Side-chain substitutions in a minibinder against a cyclic nucleotide-binding domain

The site posed a problem of mixed chemistry: a broad patch of leucine, methionine and aromatic side chains, bordered by arginines. A binder had to cover the nonpolar surface while accommodating the positive charges around it. The target was a cyclic nucleotide-binding domain-containing protein from Micromonosporaceae, and the binder was a 70-residue minibinder. All structures were modeled, so every effect on binding is a prediction and none was measured.

Target sequence: MRETRTCLVLNQLHEYPFLDELPDPWLDLLADLGQPVEYPAKHRIFSEGDRAEHFWLIGDGAVTLDVHDPERGDIAIETIAAGSALGWSWMFPPYRWHFGAVTTRATRALRFRGRDVLLMCRANPVAGMDLMQRFVGVTLERLQATRFRLLNR

Starting binder sequence: MSAAERMLESMSPEERMFLDHIFSPEQFEEFEEFIEENGLGNGPNGQATDEDLARFMLYLFQKAMAEEAQ

The predicted pose of the binder on its target:
């Protein structure tokens, strides 16, 4: 079971462009930590204020980030598409989500416990630095893509 | 007004919402300190740049790794 899961996760990791050319030994380490998950449309993955312990790599589907307003309900902030990472709040005190996440259509993802990935990065600092730079790059690309869409409106 | 605040004021509402869901107010204060300590914030009109933000995010990752060792 674990070997079958790891092989499945490893094959899925090749679906994320930001991991292109990550050396195979480091992909193997990351694959050992991943859990395939599937969510139906309109499924709340987490709510603002929940304990933040995981992050996700979104494979197929879409996830909307939102905040809850007592008077207006859930207010959408951003929609994250396939190839992107979901969840940053697990790294920082108070270790709680600053926003909620809900699927807008059926979504496949790889779920990682953040602490396990940090420990892997610390034990393998060359791989850890490479991986961290890639996560930062994906996040910055999302900001720049938002800017680009406004310029081409 | 700080370089980080100038960056925020130059952004669209959509860009500001993006940053708001990544960083808390406390993390924005830390970003301002990071900029000053590292001589950053040299963008147009004294703004923080996308590169400054990327460096700060990497710093936050490195800090999180160090805290796991504690």
């Amino acid at each position: 079971m674990r070997e079958t899961r790891t092989c499945l996760v490893l094959n899925q990791l090749h679906e994320y462009p930001f991991l292109d050319e990550l050396p195979d030994p480091w992909l193997d380490l990351l694959a050992d930590l991943g859990q395939p998950v599937e969510y139906p449309a309109k499924h709340r993955i987490f709510s603002e204020g929940d304990r933040a312990e995981h992050f996700w790599l979104i494979g197929d589907g879409a996830v909307t980030l939102d905040v809850h307003d007592p008077e207006r309900g859930d207010i959408a902030i951003e929609t994250i598409a396939a190839g992107s990472a979901l969840g940053w709040s697990w790294m920082f005190p108070p270790y709680r989500w600053h926003f909620g996440a809900v699927t807008t259509r059926a979504t496949r993802a790889l779920r990682f416990r953040g602490r396990d990935v940090l420990l892997m990065c610390r034990a393998n600092p060359v791989a850890g630095m490479d991986l961290m730079q890639r996560f930062v790059g994906v996040t910055l690309e999302r900001l720049q893509a938002t800017r680009f869409r406004l310029l081409n409106r | 007004m700080s370089a980080a605040e100038r960056m925020l004021e130059s952004m669209s509402p959509e860009e500001r919402m993006f940053l708001d869901h990544i960083f808390s107010p406390e993390q924005f204060e830390e970003f301002e300190e990071f900029i000053e300590e590292n001589g950053l914030g040299n963008g147009p009109n004294g703004q923080a740049t996308d590169e400054d933000l990327a460096r700060f995010m990497l710093y936050l990752f490195q800090k999180a790794m160090a805290e796991e060792a504690q």

The binder met the target mainly through its second and fourth helices. Each round was built on and compared with the best design so far, called the reference, which was initially the starting binder.

The first round combined I22S and M57I. Binder Ile22 had grazed target His98 and Thr139, while Met57, in the fourth helix, had rested against target Val136 and Thr139. What followed for predicted binding was a large impairment, and both substitutions were dropped. The complex could not be modeled reliably. Lost nonpolar surface at 22 or a branched side chain at 57 could have been responsible.

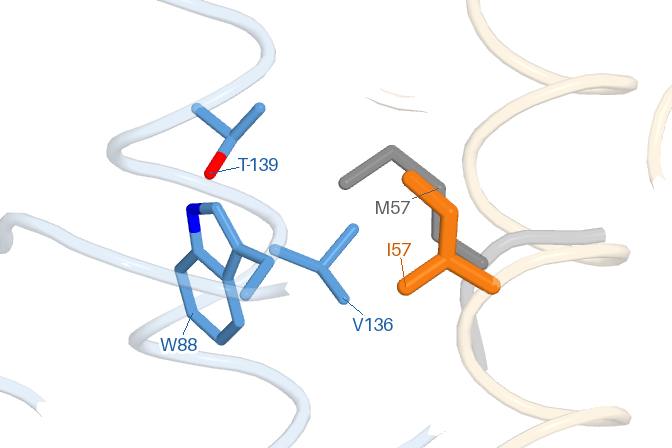
M57I near target Trp88, Val136 and Thr139, with the old side chain in gray, the new one in orange and target residues in blue. These views use one predicted model apiece and draw its polar contacts as dashes; the text follows the consensus of the predictions, so the two can differ.

E68R reversed the charge of binder Glu68, which had formed a salt bridge with target Arg115 and lain against Leu118. With this substitution, binding was likely to be comparable, and the reference stayed. The new arginine touched target Tyr95 and hydrogen-bonded to the Trp90 backbone, but approached the like charge of Arg51. Its own backbone bonded to Arg115, and binder Ala69 gained target Leu118 and Leu119. These gains may have offset the lost salt bridge.

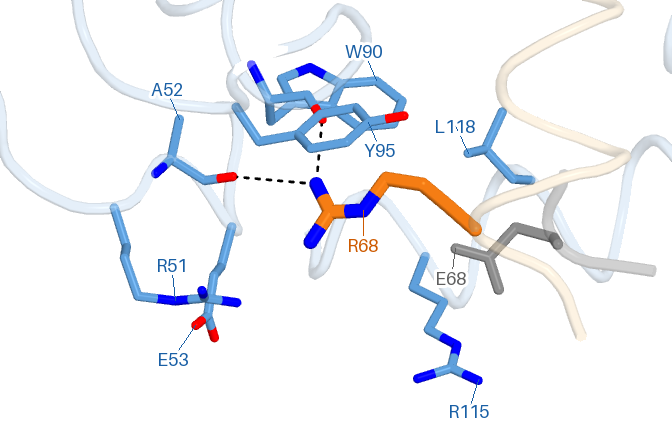
E68R with target Arg51, Trp90, Tyr95, Arg115 and Leu118.

A69G removed the methyl group of binder Ala69, which had sat against target Arg122. Following the substitution, the complex showed essentially unchanged predicted binding, and alanine was retained. Glycine only brushed Arg122, which now bonded to the backbone of binder Met65. The methyl group apparently contributed little.

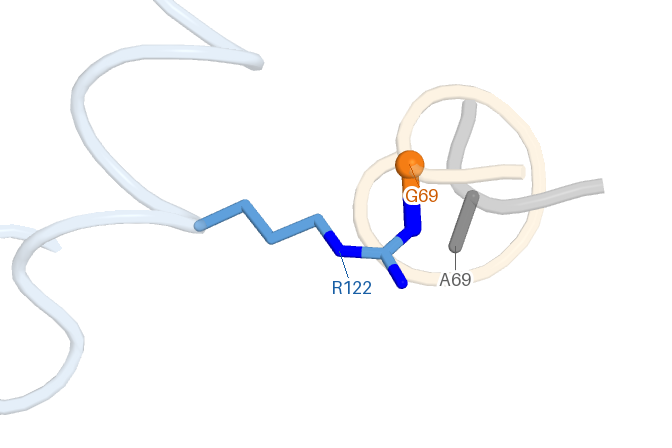
A69G beside target Arg122.

The binder was next changed by M65F, where Met65 had contacted target Cys121 and Met132. The predicted consequence was impairment, so methionine stayed. Phenylalanine kept both partners and added contact and a backbone hydrogen bond with target Arg122. The contacts did not explain the decline, although a rigid ring may have fitted less comfortably than a flexible chain.

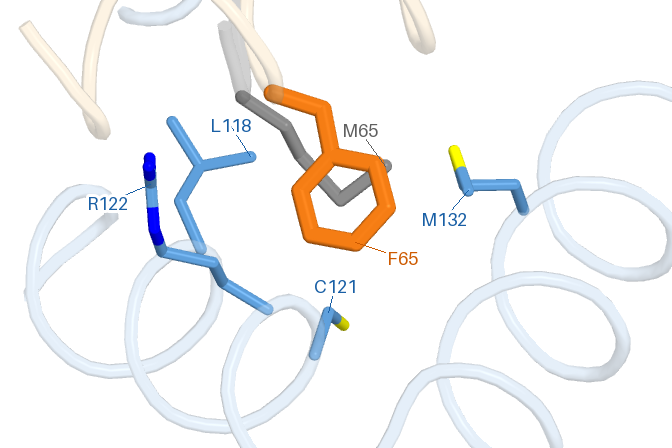
M65F with target Leu118, Cys121, Arg122 and Met132.

E68P put proline in place of the binder glutamate that met target Arg115 and Leu118. Binding was expected to be comparable, and the reference was unchanged. Proline made no lasting contact with the target, but the backbones of binder Ala64, Met65 and Glu67 bonded to target Arg122. So near the chain's end, a helix-breaking residue probably had little to disrupt.

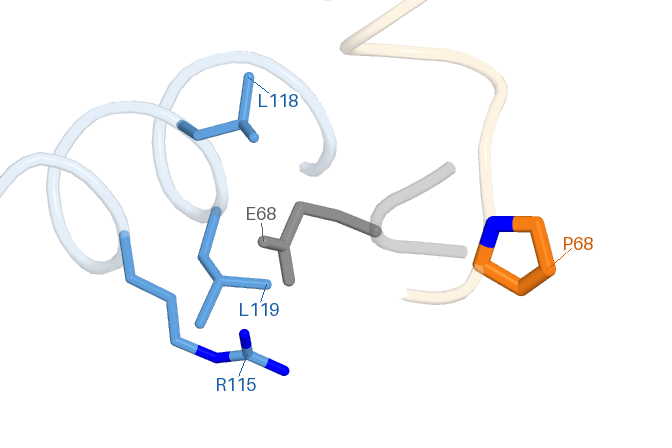
E68P with target Arg115, Leu118 and Leu119.

E68D kept the charge of that binder glutamate but shortened its reach toward target Arg115 and Leu118. The modeled complex showed about the same binding, and the substitution was not kept. Aspartate made no salt bridge and instead bonded through its backbone to target Arg122, while binder Phe61 gained contact with Leu118. Again the original ion pair seemed dispensable.

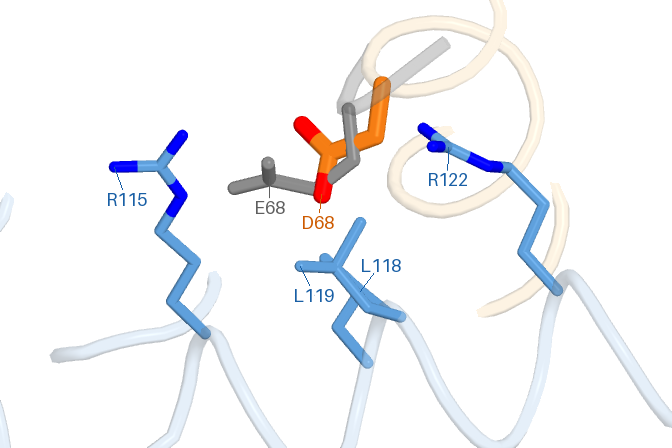
E68D with target Arg115, Leu118, Leu119 and Arg122.

M57T altered only binder Met57, the neighbor of target Val136 and Thr139. Impairment was the predicted result, and methionine was retained. No dependable arrangement of the complex emerged. Threonine, like the isoleucine tried earlier, is shorter than methionine and branches next to the backbone, which suggested that this position needed a long, unbranched side chain.

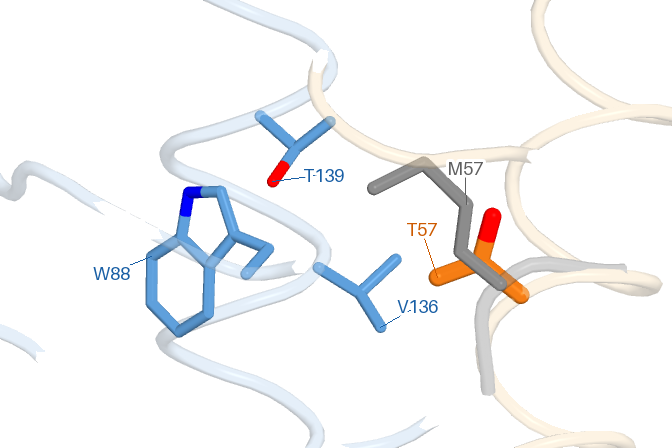
M57T with target Trp88, Val136 and Thr139.

L19E and A64E introduced acids together. Binder Leu19 had lightly touched target Leu143, and Ala64 had sat against target Leu118. With both made, binding was likely to be poorer, and neither was kept. The binder's placement became uncertain. A charge beside a leucine could have been costly at either position, but the two effects could not be separated.

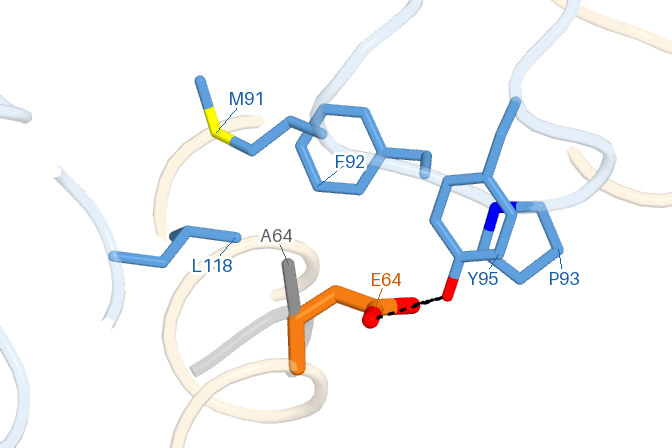
A64E with target Met91, Phe92, Tyr95 and Leu118.

E14F placed an aromatic ring in the second helix, where binder Glu14 had skimmed target Thr146 and Leu150. The complex then showed impaired predicted binding, and glutamate stayed. The model gave no trustworthy contacts to explain this. The ring may have been too bulky, or the acid may have suited an arginine-rich neighborhood.

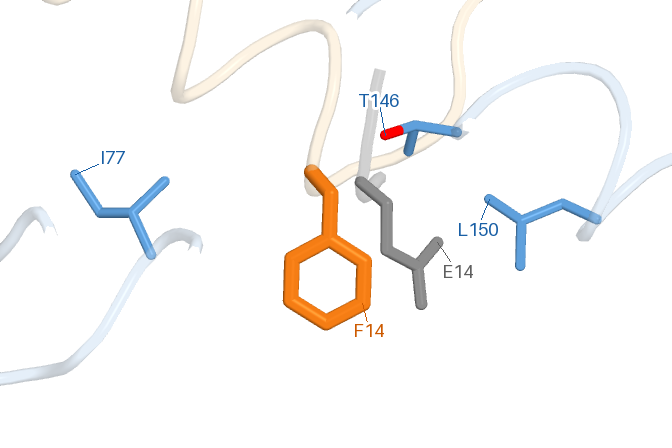
E14F with target Ile77, Thr146 and Leu150.

A69V enlarged the binder alanine beside target Arg122. No net effect on binding was predicted, and the reference stood. Valine made only glancing contact with target Arg115 and Arg122, while the backbones of binder His21 and Met65 bonded to target Ser89 and Arg122, respectively. Together with the glycine result, this suggested a tolerant position at the edge of the interface.

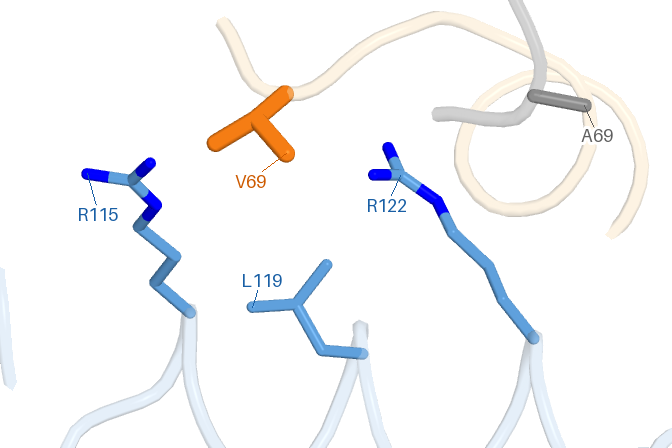
A69V with target Arg115, Leu119 and Arg122, the old binder laid onto the new pose.

E68A trimmed binder Glu68, the partner of target Arg115 and Leu118, to a methyl group. Binding was expected to be better, and this design became the reference. Alanine nestled against target Leu118 and Leu119 and bonded to Arg115 through its backbone. A small, helix-favoring residue probably suited these leucines better than the charged residues or proline had, and an exposed salt bridge is often worth little in water.

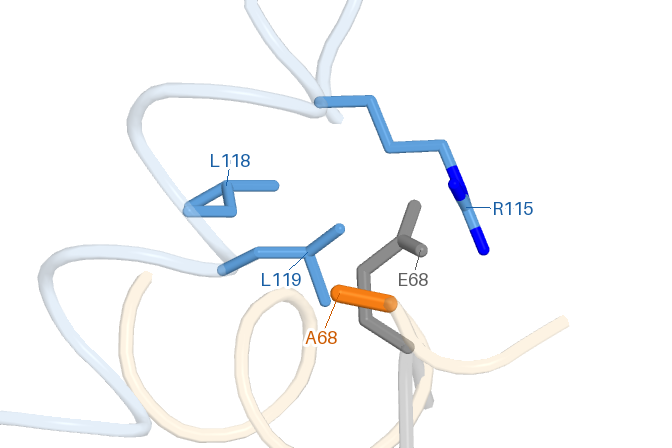
E68A with target Arg115, Leu118 and Leu119.

M11L and E15L were then made together. Binder Met11, in a loop, had brushed target Leu143 and Arg147, and Glu15 had lain against both and formed a salt bridge with Arg147. The complex showed greatly impaired predicted binding, and the pair was discarded. Leu11 still grazed Arg147, but Leu15 contacted target Thr146 instead. Loss of the salt bridge was a plausible cause, though this round did not isolate it.

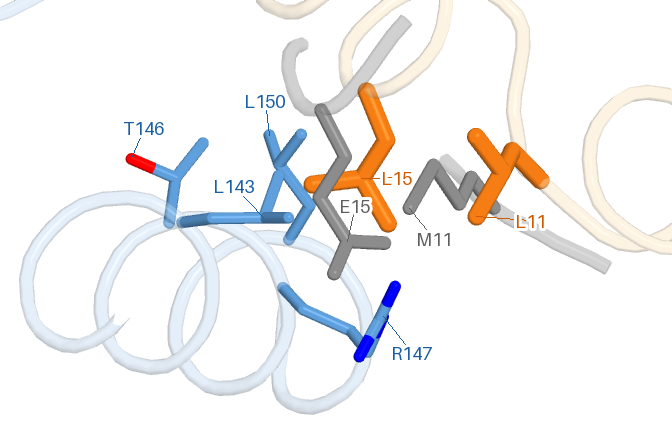
E15L and M11L with target Leu143, Thr146, Arg147 and Leu150.

The binder was changed by F61M at the center of the nonpolar patch, where Phe61 had touched target Trp88, Met91, Met132, Phe135 and Val136. What followed was a predicted enhancement, and Met61 joined Ala68 in the reference. Methionine kept those partners except Val136, so added contacts did not account for the gain. Its flexible chain may have settled into the pocket more easily than the ring.

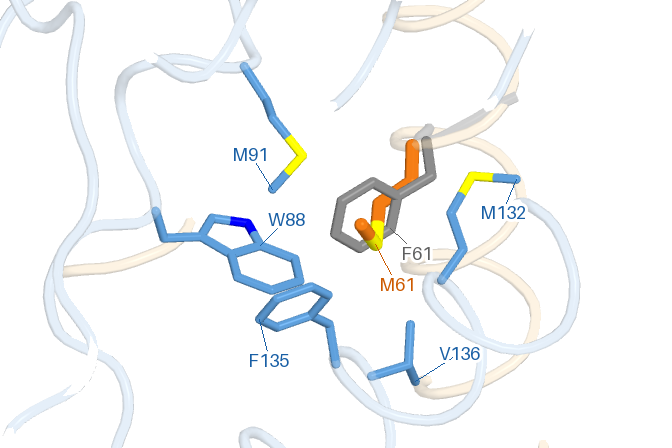
F61M among target Trp88, Met91, Met132, Phe135 and Val136.

F23R was paired with A64G. Binder Phe23, in a loop, had lightly touched target His98, and Ala64 by now rested on target Met91. Binding was likely to be poorer, and neither substitution was kept. Arg23 still grazed His98, while Gly64 merely skimmed target Tyr95 and Leu118. Binder Met17 gained target Phe99, and Met57 traded Trp88 for Phe92, but His21 lost Ile77 and Gln27 lost Phe92. Either a new charge or a helix loosened by glycine could have shifted the fit.

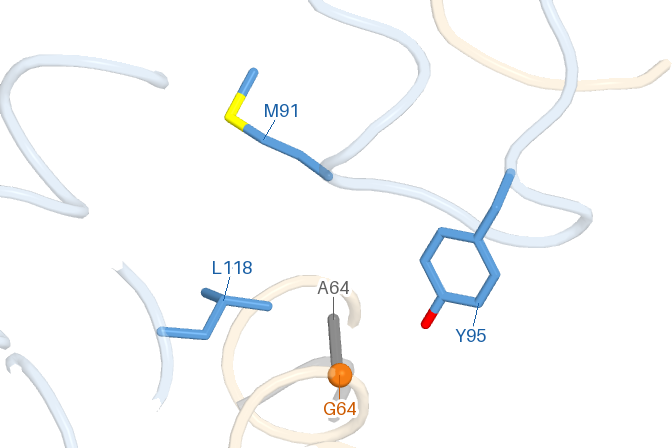
A64G with target Met91, Tyr95 and Leu118.

H21S and F28L came next. Binder His21 had lain against target Ile77 and Phe99, whereas Phe28, in the third helix, had no persistent contact with the target. The complex showed greatly improved predicted binding, and both substitutions entered the reference. Ser21 kept Phe99 and hydrogen-bonded to target Arg142, while Leu28 stayed clear of the target. The backbone of binder Asp20 bonded to target His98, and Leu53 took over contact with target Leu140 from Asp50, which also lost its bond to Gln144. Serine may have allowed a closer approach, or leucine may have adjusted the binder's own packing; neither could be credited alone.

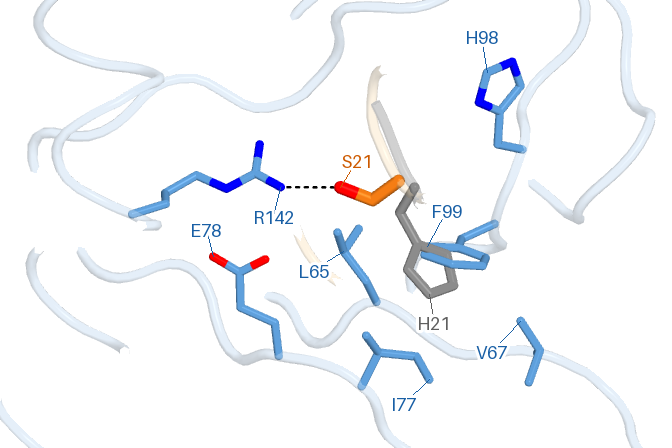
H21S with target Ile77, His98, Phe99 and Arg142.

Q27A shortened binder Gln27, which in this reference only brushed target Phe92. The predicted effect was impairment, so glutamine stayed. Alanine made no sustained contact. Binder Ile22 and Phe23 reached Phe92 and Asp50 regained target Gln144, but the bonds from Asp20 to His98 and from Ser21 to Arg142 disappeared, as did the contact of Met57 with target Trp88. Glutamine may have helped position the binder despite touching so little itself.

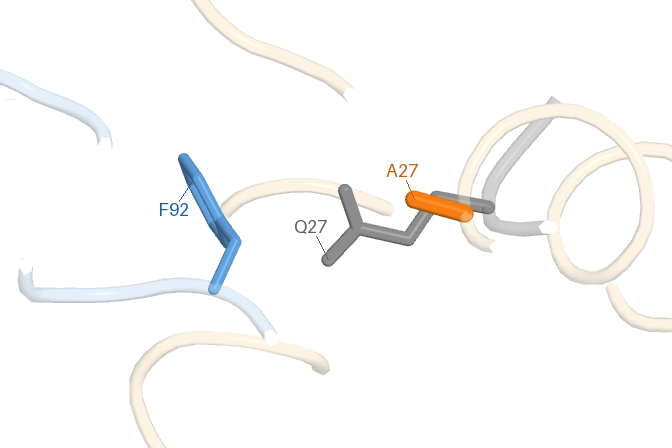
Q27A beside target Phe92.

S12Q lengthened binder Ser12, a loop residue in faint contact with target Leu150. Binding was expected to be comparable, and serine was retained. Glutamine lay more fully against Leu150, but extra contact at this peripheral spot was apparently worth little.

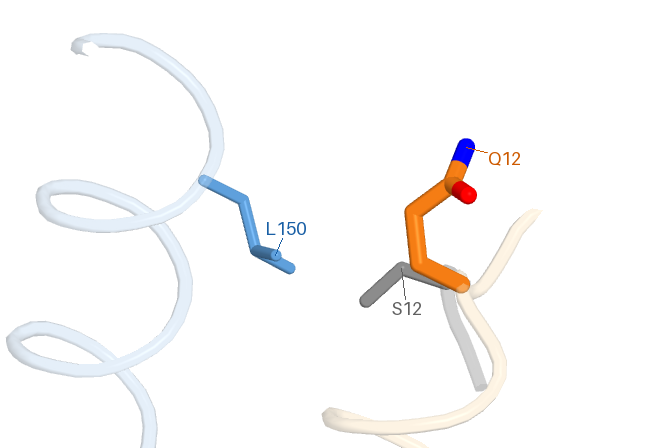
S12Q beside target Leu150.

E15Q removed the charge, while preserving the size, of binder Glu15, which touched target Leu143 and paired with Arg147. The modeled complex showed greatly impaired binding, and the substitution was dropped. Glutamine contacted target Leu143, Thr146 and Arg147 and bonded to the Leu143 backbone, but the salt bridge was gone. Binder Asp50 also lost its salt bridge to Arg147 while regaining Gln144, and the Asp20 and Ser21 hydrogen bonds vanished. As with leucine earlier, the result pointed to a need for negative charge here.

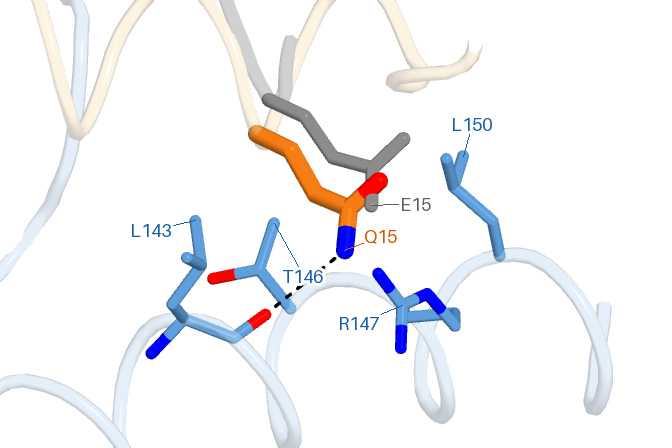
E15Q with target Leu143, Thr146, Arg147 and Leu150.

The best design overall carried H21S, F28L, F61M and E68A. It was predicted to bind far better than the starting binder, and its interface was modeled with confidence.

Final binder sequence: MSAAERMLESMSPEERMFLDSIFSPEQLEEFEEFIEENGLGNGPNGQATDEDLARFMLYLMQKAMAEAAQ

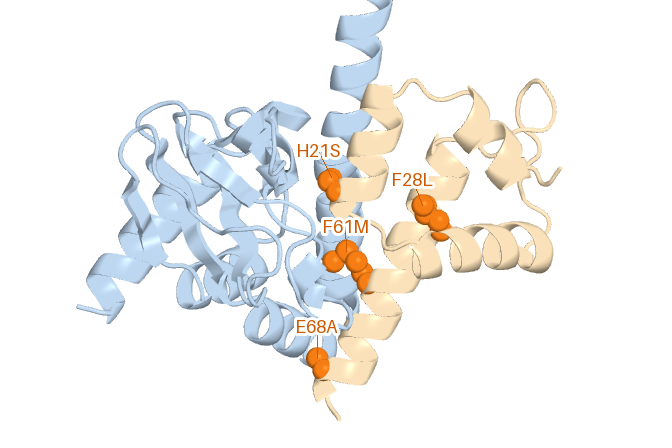
The whole final complex, with the target in pale blue, the binder in pale orange and side chains that differ from the start as orange spheres.

The predictions favored flexible nonpolar side chains along the fourth helix: methionines at binder positions 57, 61 and 65, covering target Trp88, Met91, Cys121, Met132, Phe135, Val136 and Thr139. They also favored glutamate at binder position 15, which shared target Arg147 with Asp50. Small residues suited the margins, with alanine at 68 against target Leu118 and Leu119, and serine at 21 near target Phe99 and Arg142, the latter tested only alongside Leu28. Binder Phe18, Leu58 and Leu60 supplied further nonpolar contact but were never varied.

The changes to avoid, by these predictions, were neutralizing binder position 15, placing a short branched residue at 57, putting phenylalanine at 14 or 65, and trimming Gln27 to alanine. Replacing Ala64 was also unfavorable, though only in paired substitutions. Positions 12 and 69 tolerated what was tried. The target's arginines did not all call for an acid: the modeled salt bridge to Arg147 appeared central, while the one to Arg115 could be given up.